# An antibody Fv against a DUF4286 family protein

The target is a DUF4286 family protein from an Alphaproteobacteria bacterium.

Target sequence: MIGSEWLLVVTVDVDADVEADWNTWYDTVHAPDALACPGVRNCVRLVDERPARVRGMDSRPGDNGRAYITIYEIDGPHVLETKEFQAMRGWAHFADKVRSTTRCYRTTRKEFARR

Starting Fv, with VH and VL each numbered sequentially: VH: QVQLVQSGAEVKKPGSSVKVSCKASGGTLKYSRFSWVRQAPGQGLEWMGWITRFPGKANYAQKFQGRVIITADESSNTAYMELNSLKSEDTAVYYCAKLLLVKDSYGNPTPIFVLDIWGQGTMVTVSS VL: DIVLTQTPLSLPVSLGDQASISCRSSQSLLQSNGINALHWYLQKPGQSPKLLIYKASDRASGVPDRFSGSGSGTDFTLKISRVEAEDLGVYFCSQSAVLHSITFGAGTKLELK

Structure prediction before any mutation:
Amino acid sequence: MIGSEWLLVVTVDVDADVEADWNTWYDTVHAPDALACPGVRNCVRLVDERPARVRGMDSRPGDNGRAYITIYEIDGPHVLETKEFQAMRGWAHFADKVRSTTRCYRTTRKEFARR
Amino acid sequence: QVQLVQSGAEVKKPGSSVKVSCKASGGTLKYSRFSWVRQAPGQGLEWMGWITRFPGKANYAQKFQGRVIITADESSNTAYMELNSLKSEDTAVYYCAKLLLVKDSYGNPTPIFVLDIWGQGTMVTVSS
Amino acid sequence: DIVLTQTPLSLPVSLGDQASISCRSSQSLLQSNGINALHWYLQKPGQSPKLLIYKASDRASGVPDRFSGSGSGTDFTLKISRVEAEDLGVYFCSQSAVLHSITFGAGTKLELK
């Protein structure tokens, strides 16, 4: 995961009533299409794992209880400008059911490890 | 199991268009993808493009860009391939096939795929 | 685009013979995830193609173990250890290394002497 200089990080809140269908679409259509784009190396999907409303811990307020992250290892920010990536991007029929942010990150080359 | 049944043979004149249908039955998944492949008589296989059944987005081989239109009708589980400005060299059997994404060692779909289920083929003859 | 070169184009055999078919790719088909995006299809006379081998070496469901695939990167081989009558037809290699750019080899016709 952290071997790449560049990451594309997508955070998503998805409406509960479409969550199962959205995950099926993401895993079988969206992520494979993204991996087919030039300069996209790898994709990992994360879901928040929280006991909802745990006292004393920061958690996102709201009733859906779920947030997702997708992390793409990419060759660089030029990947976002390719016609393949431009054609792939977007939420399709889920556009009104998700709230998302996308940011492109470059490593500071500061890795703090136990070994 | 999933079956793909195509429309019948067609005879066309140069300059005209043909539209071939491919109906899926037997439990097609909502996000299934279908490909079109043709085979001229005595020749090999040539990929034309594919479509995701829903939301119906098509992708085309470079050779056919601008001449082929691939569509899908979700309600009838039917995909269509329309080839315009026909020439005699377009005489071929046209196949539809269902894409199966190959899974990685974790069981997740990859962009690597195979064509696991094929329709019976539709002969299109283009002659004056 | 990726070019697949099959040899031979015609392979006459007797039943019971061992058969070997080569597919060479103009570019490596080994993906970063360790998978070779090279597949084999068999088209029997008068039939649609059927998937035979995928990921270079994995047999599709129902394919007998006399069929084996091997190779990596640019050079791939399909072997039939003992040819049977139902094995006759045209064998195609295919690559799917790029989702929008599928190609096929020209085919190898396996036929009786």
């Amino acid at each position: 995961m952290i071997g790449s200089e560049w990451l594309l990080v997508v955070t998503v809140d998805v409406d509960a009533d479409v969550e199962a269908d959205w995950n099926t679409w993401y895993d079988t259509v969206h992520a494979p299409d993204a991996l087919a784009c030039p300069g996209v190396r790898n994709c990992v999907r994360l879901v928040d794992e929280r006991p909802a409303r745990v006292r004393g811990m920061d958690s996102r307020p709201g009733d859906n209880g779920r947030a997702y992250i997708t992390i793409y290892e990419i060759d660089g920010p030029h990947v976002l400008e390719t016609k393949e990536f431009q054609a792939m991007r977007g939420w399709a029929h889920f556009a009104d059911k998700v709230r998302s942010t996308t940011r492109c990150y470059r490593t500071t080359r500061k890795e703090f490890a136990r070994r | 199991q999933v079956q793909l049944v195509q429309s019948g043979a067609e005879v066309k004149k140069p300059g005209s268009s043909v539209k071939v249908s491919c109906k899926a039955s037997g439990g097609t998944l909502k996000y299934s993808r279908f490909s079109w492949v043709r085979q001229a008589p005595g020749q090999g296989l040539e990929w034309m493009g594919w479509i995701t059944r829903f939301p119906g987005k098509a992708n085309y081989a470079q050779k056919f860009q601008g001449r082929v239109i691939i569509t899908a009708d979700e309600s009838s589980n039917t995909a269509y391939m329309e080839l315009n400005s026909l020439k005699s060299e377009d005489t071929a059997v046209y196949y539809c096939a269902k894409l199966l994404l190959v899974k990685d060692s974790y069981g997740n779909p990859t962009p690597i795929f195979v064509l696991d289920i094929w329709g019976q083929g539709t002969m299109v003859t283009v002659s004056s | 685009d990726i070019v697949l070169t099959q040899t031979p184009l015609s392979l006459p055999v007797s039943l019971g013979d061992q058969a070997s078919i080569s597919c060479r790719s103009s570019q490596s088909l080994l993906q970063s995830n360790g998978i070779n995006a090279l597949h084999w299809y068999l088209q029997k006379p008068g039939q649609s193609p059927k998937l035979l081998i995928y990921k270079a070496s994995d047999r599709a469901s129902g394919v007998p173990d006399r069929f084996s695939g091997s190779g990596s990167g640019t050079d791939f081989t399909l072997k039939i250890s003992r040819v049977e009558a139902e094995d006759l037809g045209v064998y195609f290699c295919s690559q799917s290394a790029v989702l929008h750019s599928i190609t096929f080899g020209a085919g190898t016709k396996l036929e009786l002497k």

All structures and binding changes here are computed predictions, not laboratory measurements.

## The VH loops

How would you describe the effect on binding of phenylalanine in place of VH Tyr31, in CDR-H1? It is unfavourable: predicted binding suffers. The tyrosine lies against the target's helical residues Asp21, Thr24, Trp25 and Val29 and against His93 in a loop, and it hydrogen bonds to Asp21 and His93. Phenylalanine keeps the helix packing but loses the hydrogen bonds and the contact with His93. VH Thr52 newly touches the target's Val29, apparently without making up the difference. Since the rings differ only by a hydroxyl, that group seems to matter, and tyrosine stays.

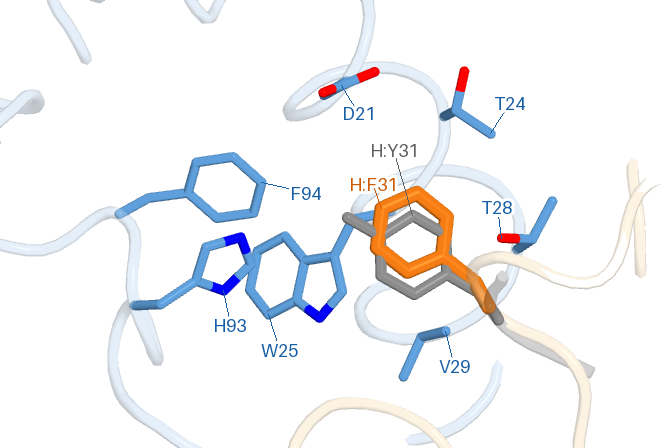
Phenylalanine in place of VH Tyr31 near the target's Asp21, Trp25 and His93, with the old side chain gray, the new one orange and target residues blue. Each close-up shows one of several predicted models, with close polar atoms joined by dashes; a bond that most other predictions lack is treated as absent in the text.

Would you expect asparagine in place of VH Leu101, in CDR-H3, to destabilise the complex? No, the modelled complex is likely stabilised. Leucine packs against the target's Pro32, which the polar asparagine only grazes, so the local contact does not explain the gain. Elsewhere, VH Arg33 gives up hydrogen bonds to the target backbone at Thr28 and Val29, while VL Leu99 gains packing against the target's Asp33 and a backbone hydrogen bond with its Ala36. A small reseating of the Fv may be the benefit. The substitution joins the best design so far.

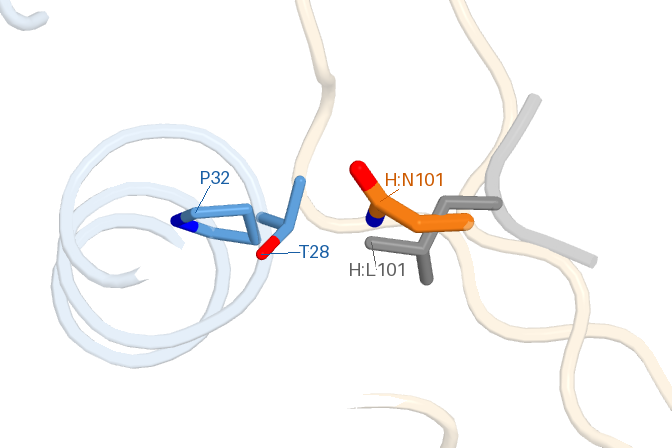
Asparagine in place of VH Leu101, with the target's Thr28 and Pro32.

## CDR-H3 and the VL loops

Is a variant with arginine in place of VH Phe113, isoleucine in place of VL Val98 and methionine in place of VL His100 worth pursuing? Yes, it is predicted to bind better. In CDR-H3, the phenylalanine rests on the target's Pro32, whereas arginine just brushes its Ala36. In CDR-L3, isoleucine keeps valine's contact with the target's Glu84 and also reaches Pro38. Methionine settles against the target's Glu84 and Ala87, where histidine has no lasting contact. Added nonpolar packing is a plausible reason, but this step cannot divide the credit. All three substitutions are carried forward.

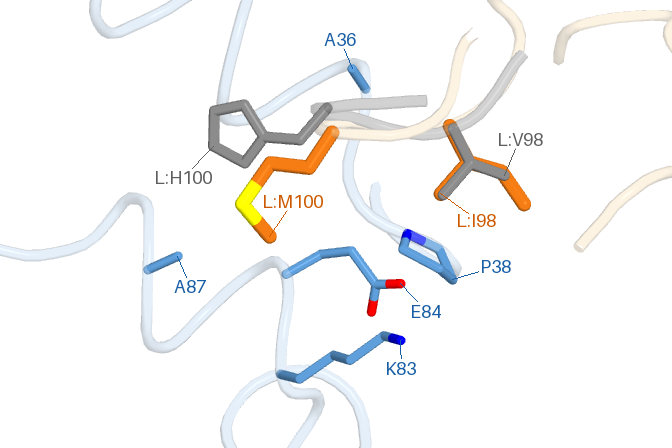
Isoleucine in place of VL Val98 and methionine in place of VL His100, with the target's Pro38, Glu84 and Ala87.

Does binding improve or worsen with glutamate in place of VH Tyr31, histidine in place of VH Pro109 and glutamine in place of VL Ala97? It is predicted to worsen greatly. No reliable pose emerges, so we can reason only from what is removed: Tyr31's network, Pro109's packing from CDR-H3 onto the target's Thr28, and Ala97's faint contact from CDR-L3 with the target's Ala36. Glutamate could put a negative charge beside the target's Asp21, but it cannot be singled out. None is kept.

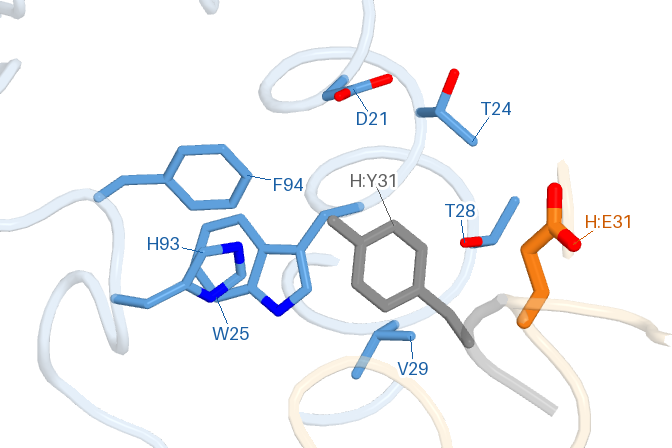
Glutamate in place of VH Tyr31, with the target's Asp21, Thr24, Trp25, Val29 and His93.

What is the effect of phenylalanine in place of VH Pro109, valine in place of VH Pro111 and glycine in place of VL Ser32? It is strongly unfavourable: computed binding falls a long way. Phenylalanine still meets the target's Thr28, but position 111 leaves the target's Leu35 and Ala36 for Thr28 and Pro32. In CDR-L1, serine packs against the target's strand residue Arg41 and hydrogen bonds to its backbone, while glycine hardly reaches it or Val40. Proline restricts backbone motion, so removing both may reshape CDR-H3. The variant is dropped.

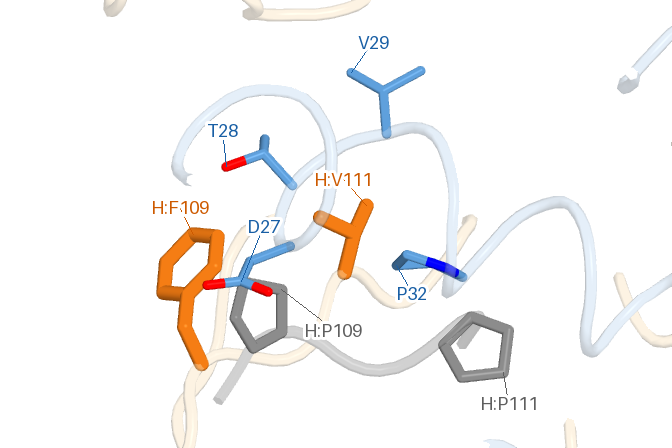
Phenylalanine in place of VH Pro109 and valine in place of VH Pro111, with the old binder laid onto the new pose near the target's Thr28 and Pro32.

Would phenylalanine in place of VH Pro109, on its own, destabilise the complex? Yes, the prediction is a large loss of stability. The ring keeps the contact with the target's Thr28 and adds Asp27, yet VH Pro111 comes away from the target's Ala36. A bulkier, less constrained residue probably disturbs how the loop sits, and touching more of the target does not compensate. This substitution suffices for a loss of the kind seen in the previous step, and proline stays.

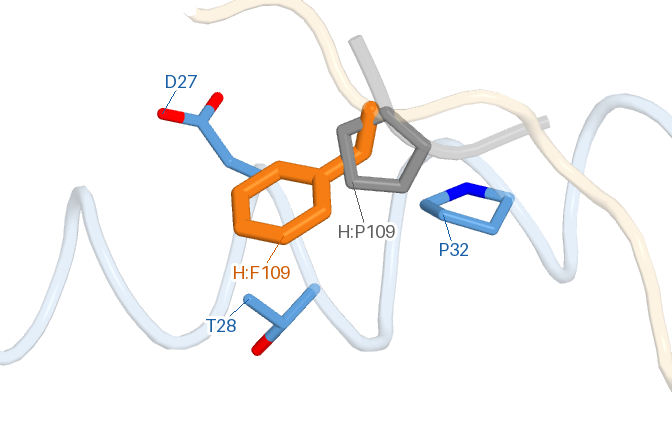
Phenylalanine in place of VH Pro109, with the target's Asp27, Thr28 and Pro32.

Is alanine in place of VL Ser32 worth pursuing? Not for binding, which is predicted to be about the same. Without the hydroxyl, the hydrogen bond to the backbone of the target's Arg41 disappears and the packing fades to a light touch. Perhaps water replaces that bond at little cost; a hydrogen bond in a model need not contribute much. The best design so far keeps serine.

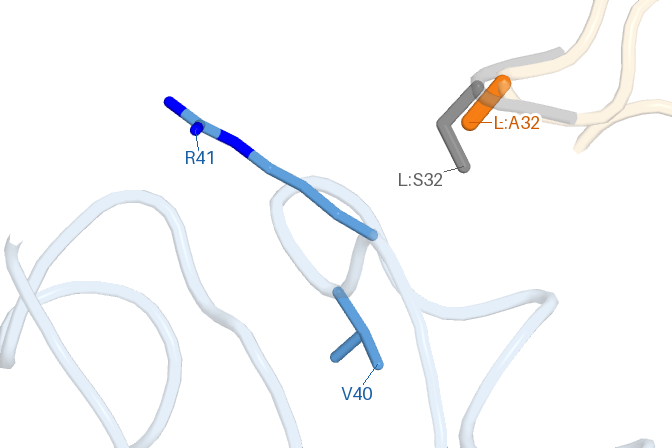
Alanine in place of VL Ser32, with the target's Val40 and Arg41.

Does binding get better or worse with valine in place of VH Pro111, serine in place of VL Ala37 and threonine in place of VL Ala97? It gets worse in the prediction. Valine leaves the proline's site on the target's Leu35 and Ala36, instead packing on Thr28 and forming a backbone hydrogen bond with it. VH Arg113 gains a hydrogen bond to the backbone of the target's Pro32 and packing against Ala36. The VL positions change little: 37, in CDR-L1, makes no stable contact either way, and 97 still only skims the target's Ala36. The shift of CDR-H3 is a possible cause, though not an isolated one. All three are set aside.

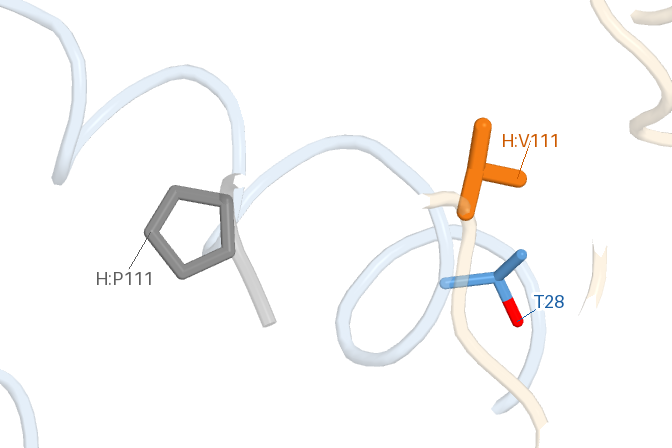
Valine in place of VH Pro111, with the old binder laid onto the new pose beside the target's Thr28.

## Charged and nonpolar contacts across VH and VL

How would you characterise the effect of asparagine in place of VH Lys30, serine in place of VH Phe54 and lysine in place of VH Arg113? It is unfavourable, with weaker binding expected. In CDR-H1, asparagine loses lysine's salt bridge with the target's Asp21. In CDR-H2, the small serine scarcely reaches the target's His93, which the phenylalanine ring packs against. Lys113 does form a salt bridge with the target's Asp33, where the arginine merely brushes Ala36, but any benefit seems outweighed. None is carried forward.

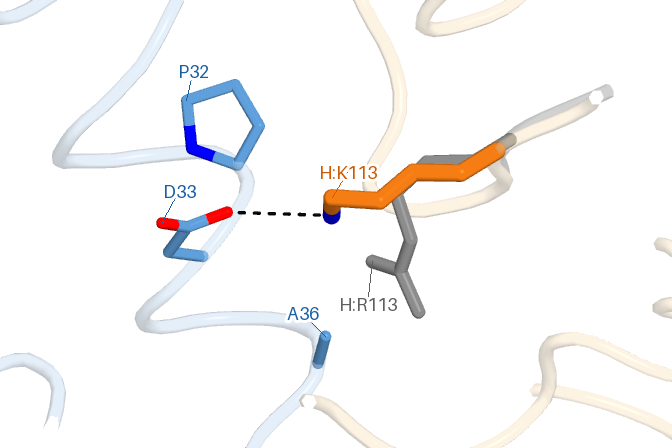
Lysine in place of VH Arg113, with the target's Pro32, Asp33 and Ala36.

Would you expect glutamine in place of VL Ile98 to make the complex less stable? Yes, the modelled complex is likely destabilised. Isoleucine packs against the target's Pro38 and Glu84, while glutamine finds no consistent partner. Next door, VL Leu99 loses its backbone hydrogen bond with the target's Ala36. A branched, nonpolar side chain seems to hold this part of CDR-L3 in position better than a flexible amide, so isoleucine stays.

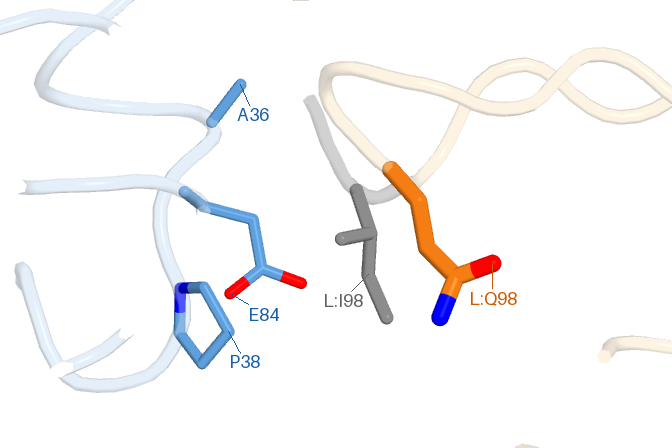
Glutamine in place of VL Ile98, with the target's Ala36, Pro38 and Glu84.

Is asparagine in place of VH Lys30 worth pursuing by itself? No, it is predicted to bind worse. Shorter and uncharged, asparagine cannot replace the salt bridge to the target's Asp21 and makes no lasting contact. This step suggests that the charge pair matters, and that its loss may have contributed when Phe54 and Arg113 changed alongside it. Lysine is retained.

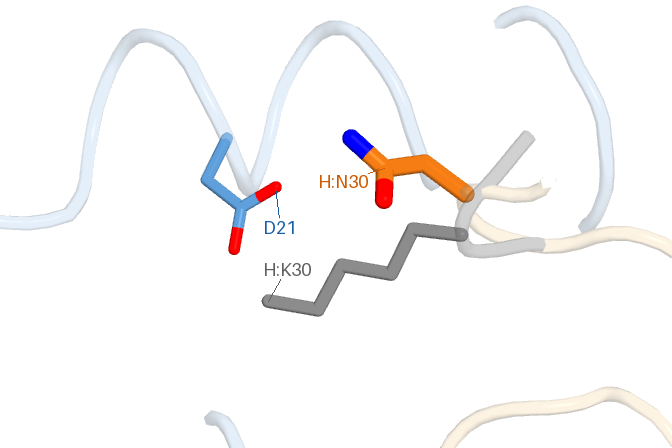
Asparagine in place of VH Lys30, with the target's Asp21.

Does valine in place of VH Pro111, alone, improve or worsen binding? It worsens computed binding. This time valine packs against the target's Leu35 and Ala36, just as proline does. VH Pro55 even gains contact with the target's His93, and VH Gln62 a hydrogen bond to its Lys83. The contacts do not explain the loss. Proline's rigidity may be what counts, which would fit all the valine variants, and it stays.

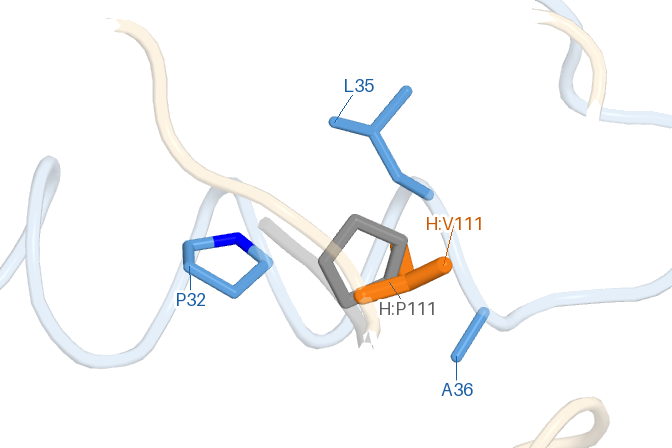
Valine in place of VH Pro111, with the target's Pro32, Leu35 and Ala36.

What effect would glutamate in place of VH Tyr31, phenylalanine in place of VH Arg33 and serine in place of VH Pro109 have? A very unfavourable one: predicted binding drops sharply. The model finds no dependable pose. The variant removes Tyr31's packing and hydrogen bonds, Arg33's salt bridge from CDR-H1 to the target's Asp33, and the proline resting on the target's Thr28. Both variants without a pose replace Tyr31 and Pro109 together, so the blame cannot be apportioned. This one is also discarded.

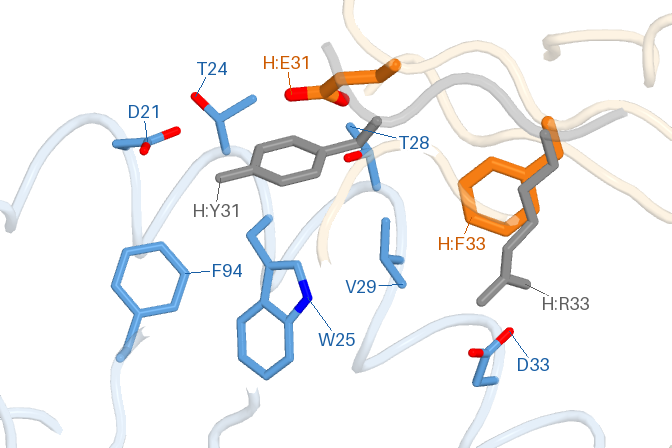
Glutamate in place of VH Tyr31 and phenylalanine in place of VH Arg33, with the variant laid onto the earlier design's pose near the target's Asp21, Trp25 and Asp33.

Would glutamine in place of VH Asn59, phenylalanine in place of VL Ile98 and glutamate in place of VL Leu99 destabilise the complex? Yes, and by a wide margin in the prediction. Leu99 packs against the target's Asp33, Ala36 and Glu84, with a backbone hydrogen bond to Ala36; glutamate only grazes Ala36 and Glu84. Phenylalanine gives up isoleucine's packing for faint contact with the target's Ala36 and Cys37. In CDR-H2, position 59 loses its light touch on the target's Ala87, and VH Lys57 its hydrogen bond to that residue's backbone. Charge repulsion at VL 99 and excess bulk at VL 98 are plausible causes, neither tested alone. Nothing is kept.

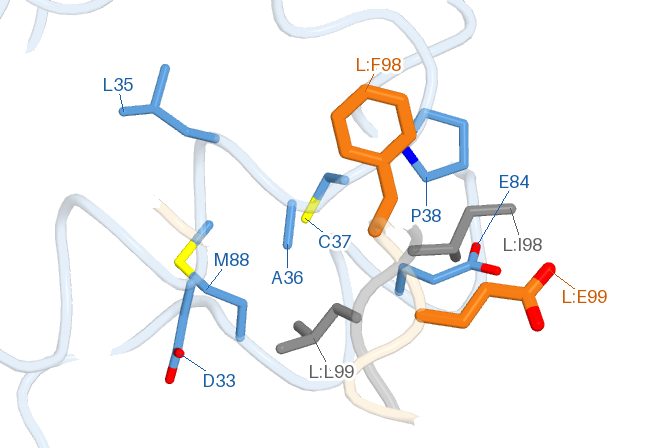
Phenylalanine in place of VL Ile98 and glutamate in place of VL Leu99, with the target's Asp33, Ala36, Pro38 and Glu84.

Is leucine in place of VH Asn101, a return to the starting residue, worth pursuing? Yes, it is expected to bind better. Asparagine only skims the target's Thr28 and Pro32, while leucine packs against both. VH Arg113 gains a hydrogen bond to the backbone of the target's Thr28, and VL Leu99 reaches its Met88. Why did the opposite substitution help earlier? VH 113, VL 98 and VL 100 have changed since then, so the preference appears to depend on the surroundings, perhaps on phenylalanine no longer occupying the target's Pro32. Leucine is kept.

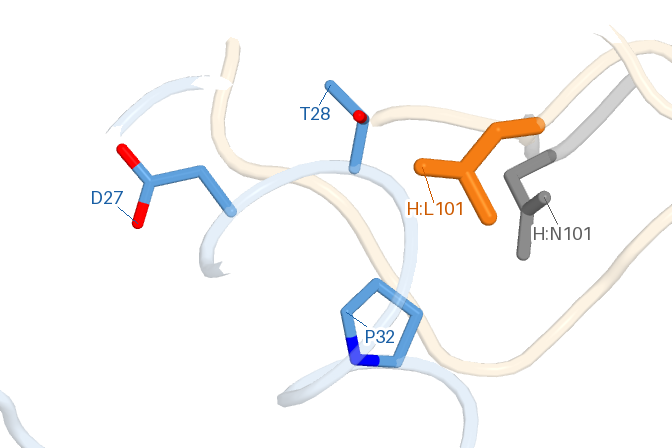
Leucine in place of VH Asn101, with the target's Asp27, Thr28 and Pro32.

## The whole interface

That step gives the best design overall: VH: QVQLVQSGAEVKKPGSSVKVSCKASGGTLKYSRFSWVRQAPGQGLEWMGWITRFPGKANYAQKFQGRVIITADESSNTAYMELNSLKSEDTAVYYCAKLLLVKDSYGNPTPIRVLDIWGQGTMVTVSS VL: DIVLTQTPLSLPVSLGDQASISCRSSQSLLQSNGINALHWYLQKPGQSPKLLIYKASDRASGVPDRFSGSGSGTDFTLKISRVEAEDLGVYFCSQSAILMSITFGAGTKLELK

It differs from the start only at VH Arg113, VL Ile98 and VL Met100. Its interface is modelled with confidence, and it is predicted to bind far better than the starting Fv.

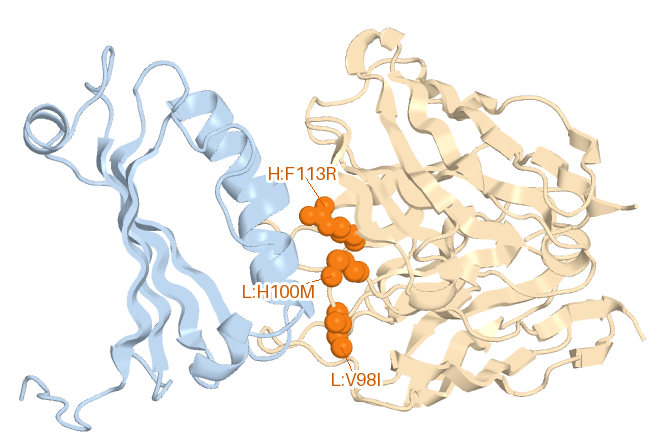
The whole final complex, with the target pale blue, the binder pale orange and side chains that differ from the start as orange spheres.

So what does this target want? Around its Asp21 and His93, the predictions favour a positive charge at VH 30 and tyrosine, hydroxyl included, at VH 31. VH Phe54 also packs on His93, and VH Arg33 and Arg113 both pair with the target's Asp33 in the final model, though none of these three is tested alone. Along the target's Thr28 to Ala36, the predictions favour prolines at VH 109 and 111 and, with the final neighbours, leucine at VH 101. Toward the target's Ala36, Pro38, Glu84 and Ala87, they favour aliphatic side chains at VL 98 to 100: isoleucine, leucine and methionine. VL 32 tolerates alanine as well as serine.

They argue against replacing either of those prolines, removing the partners of the target's Asp21, or putting a polar amide at VL 98. Glutamate near the target's acidic residues also looks best avoided, although it appears only alongside other substitutions.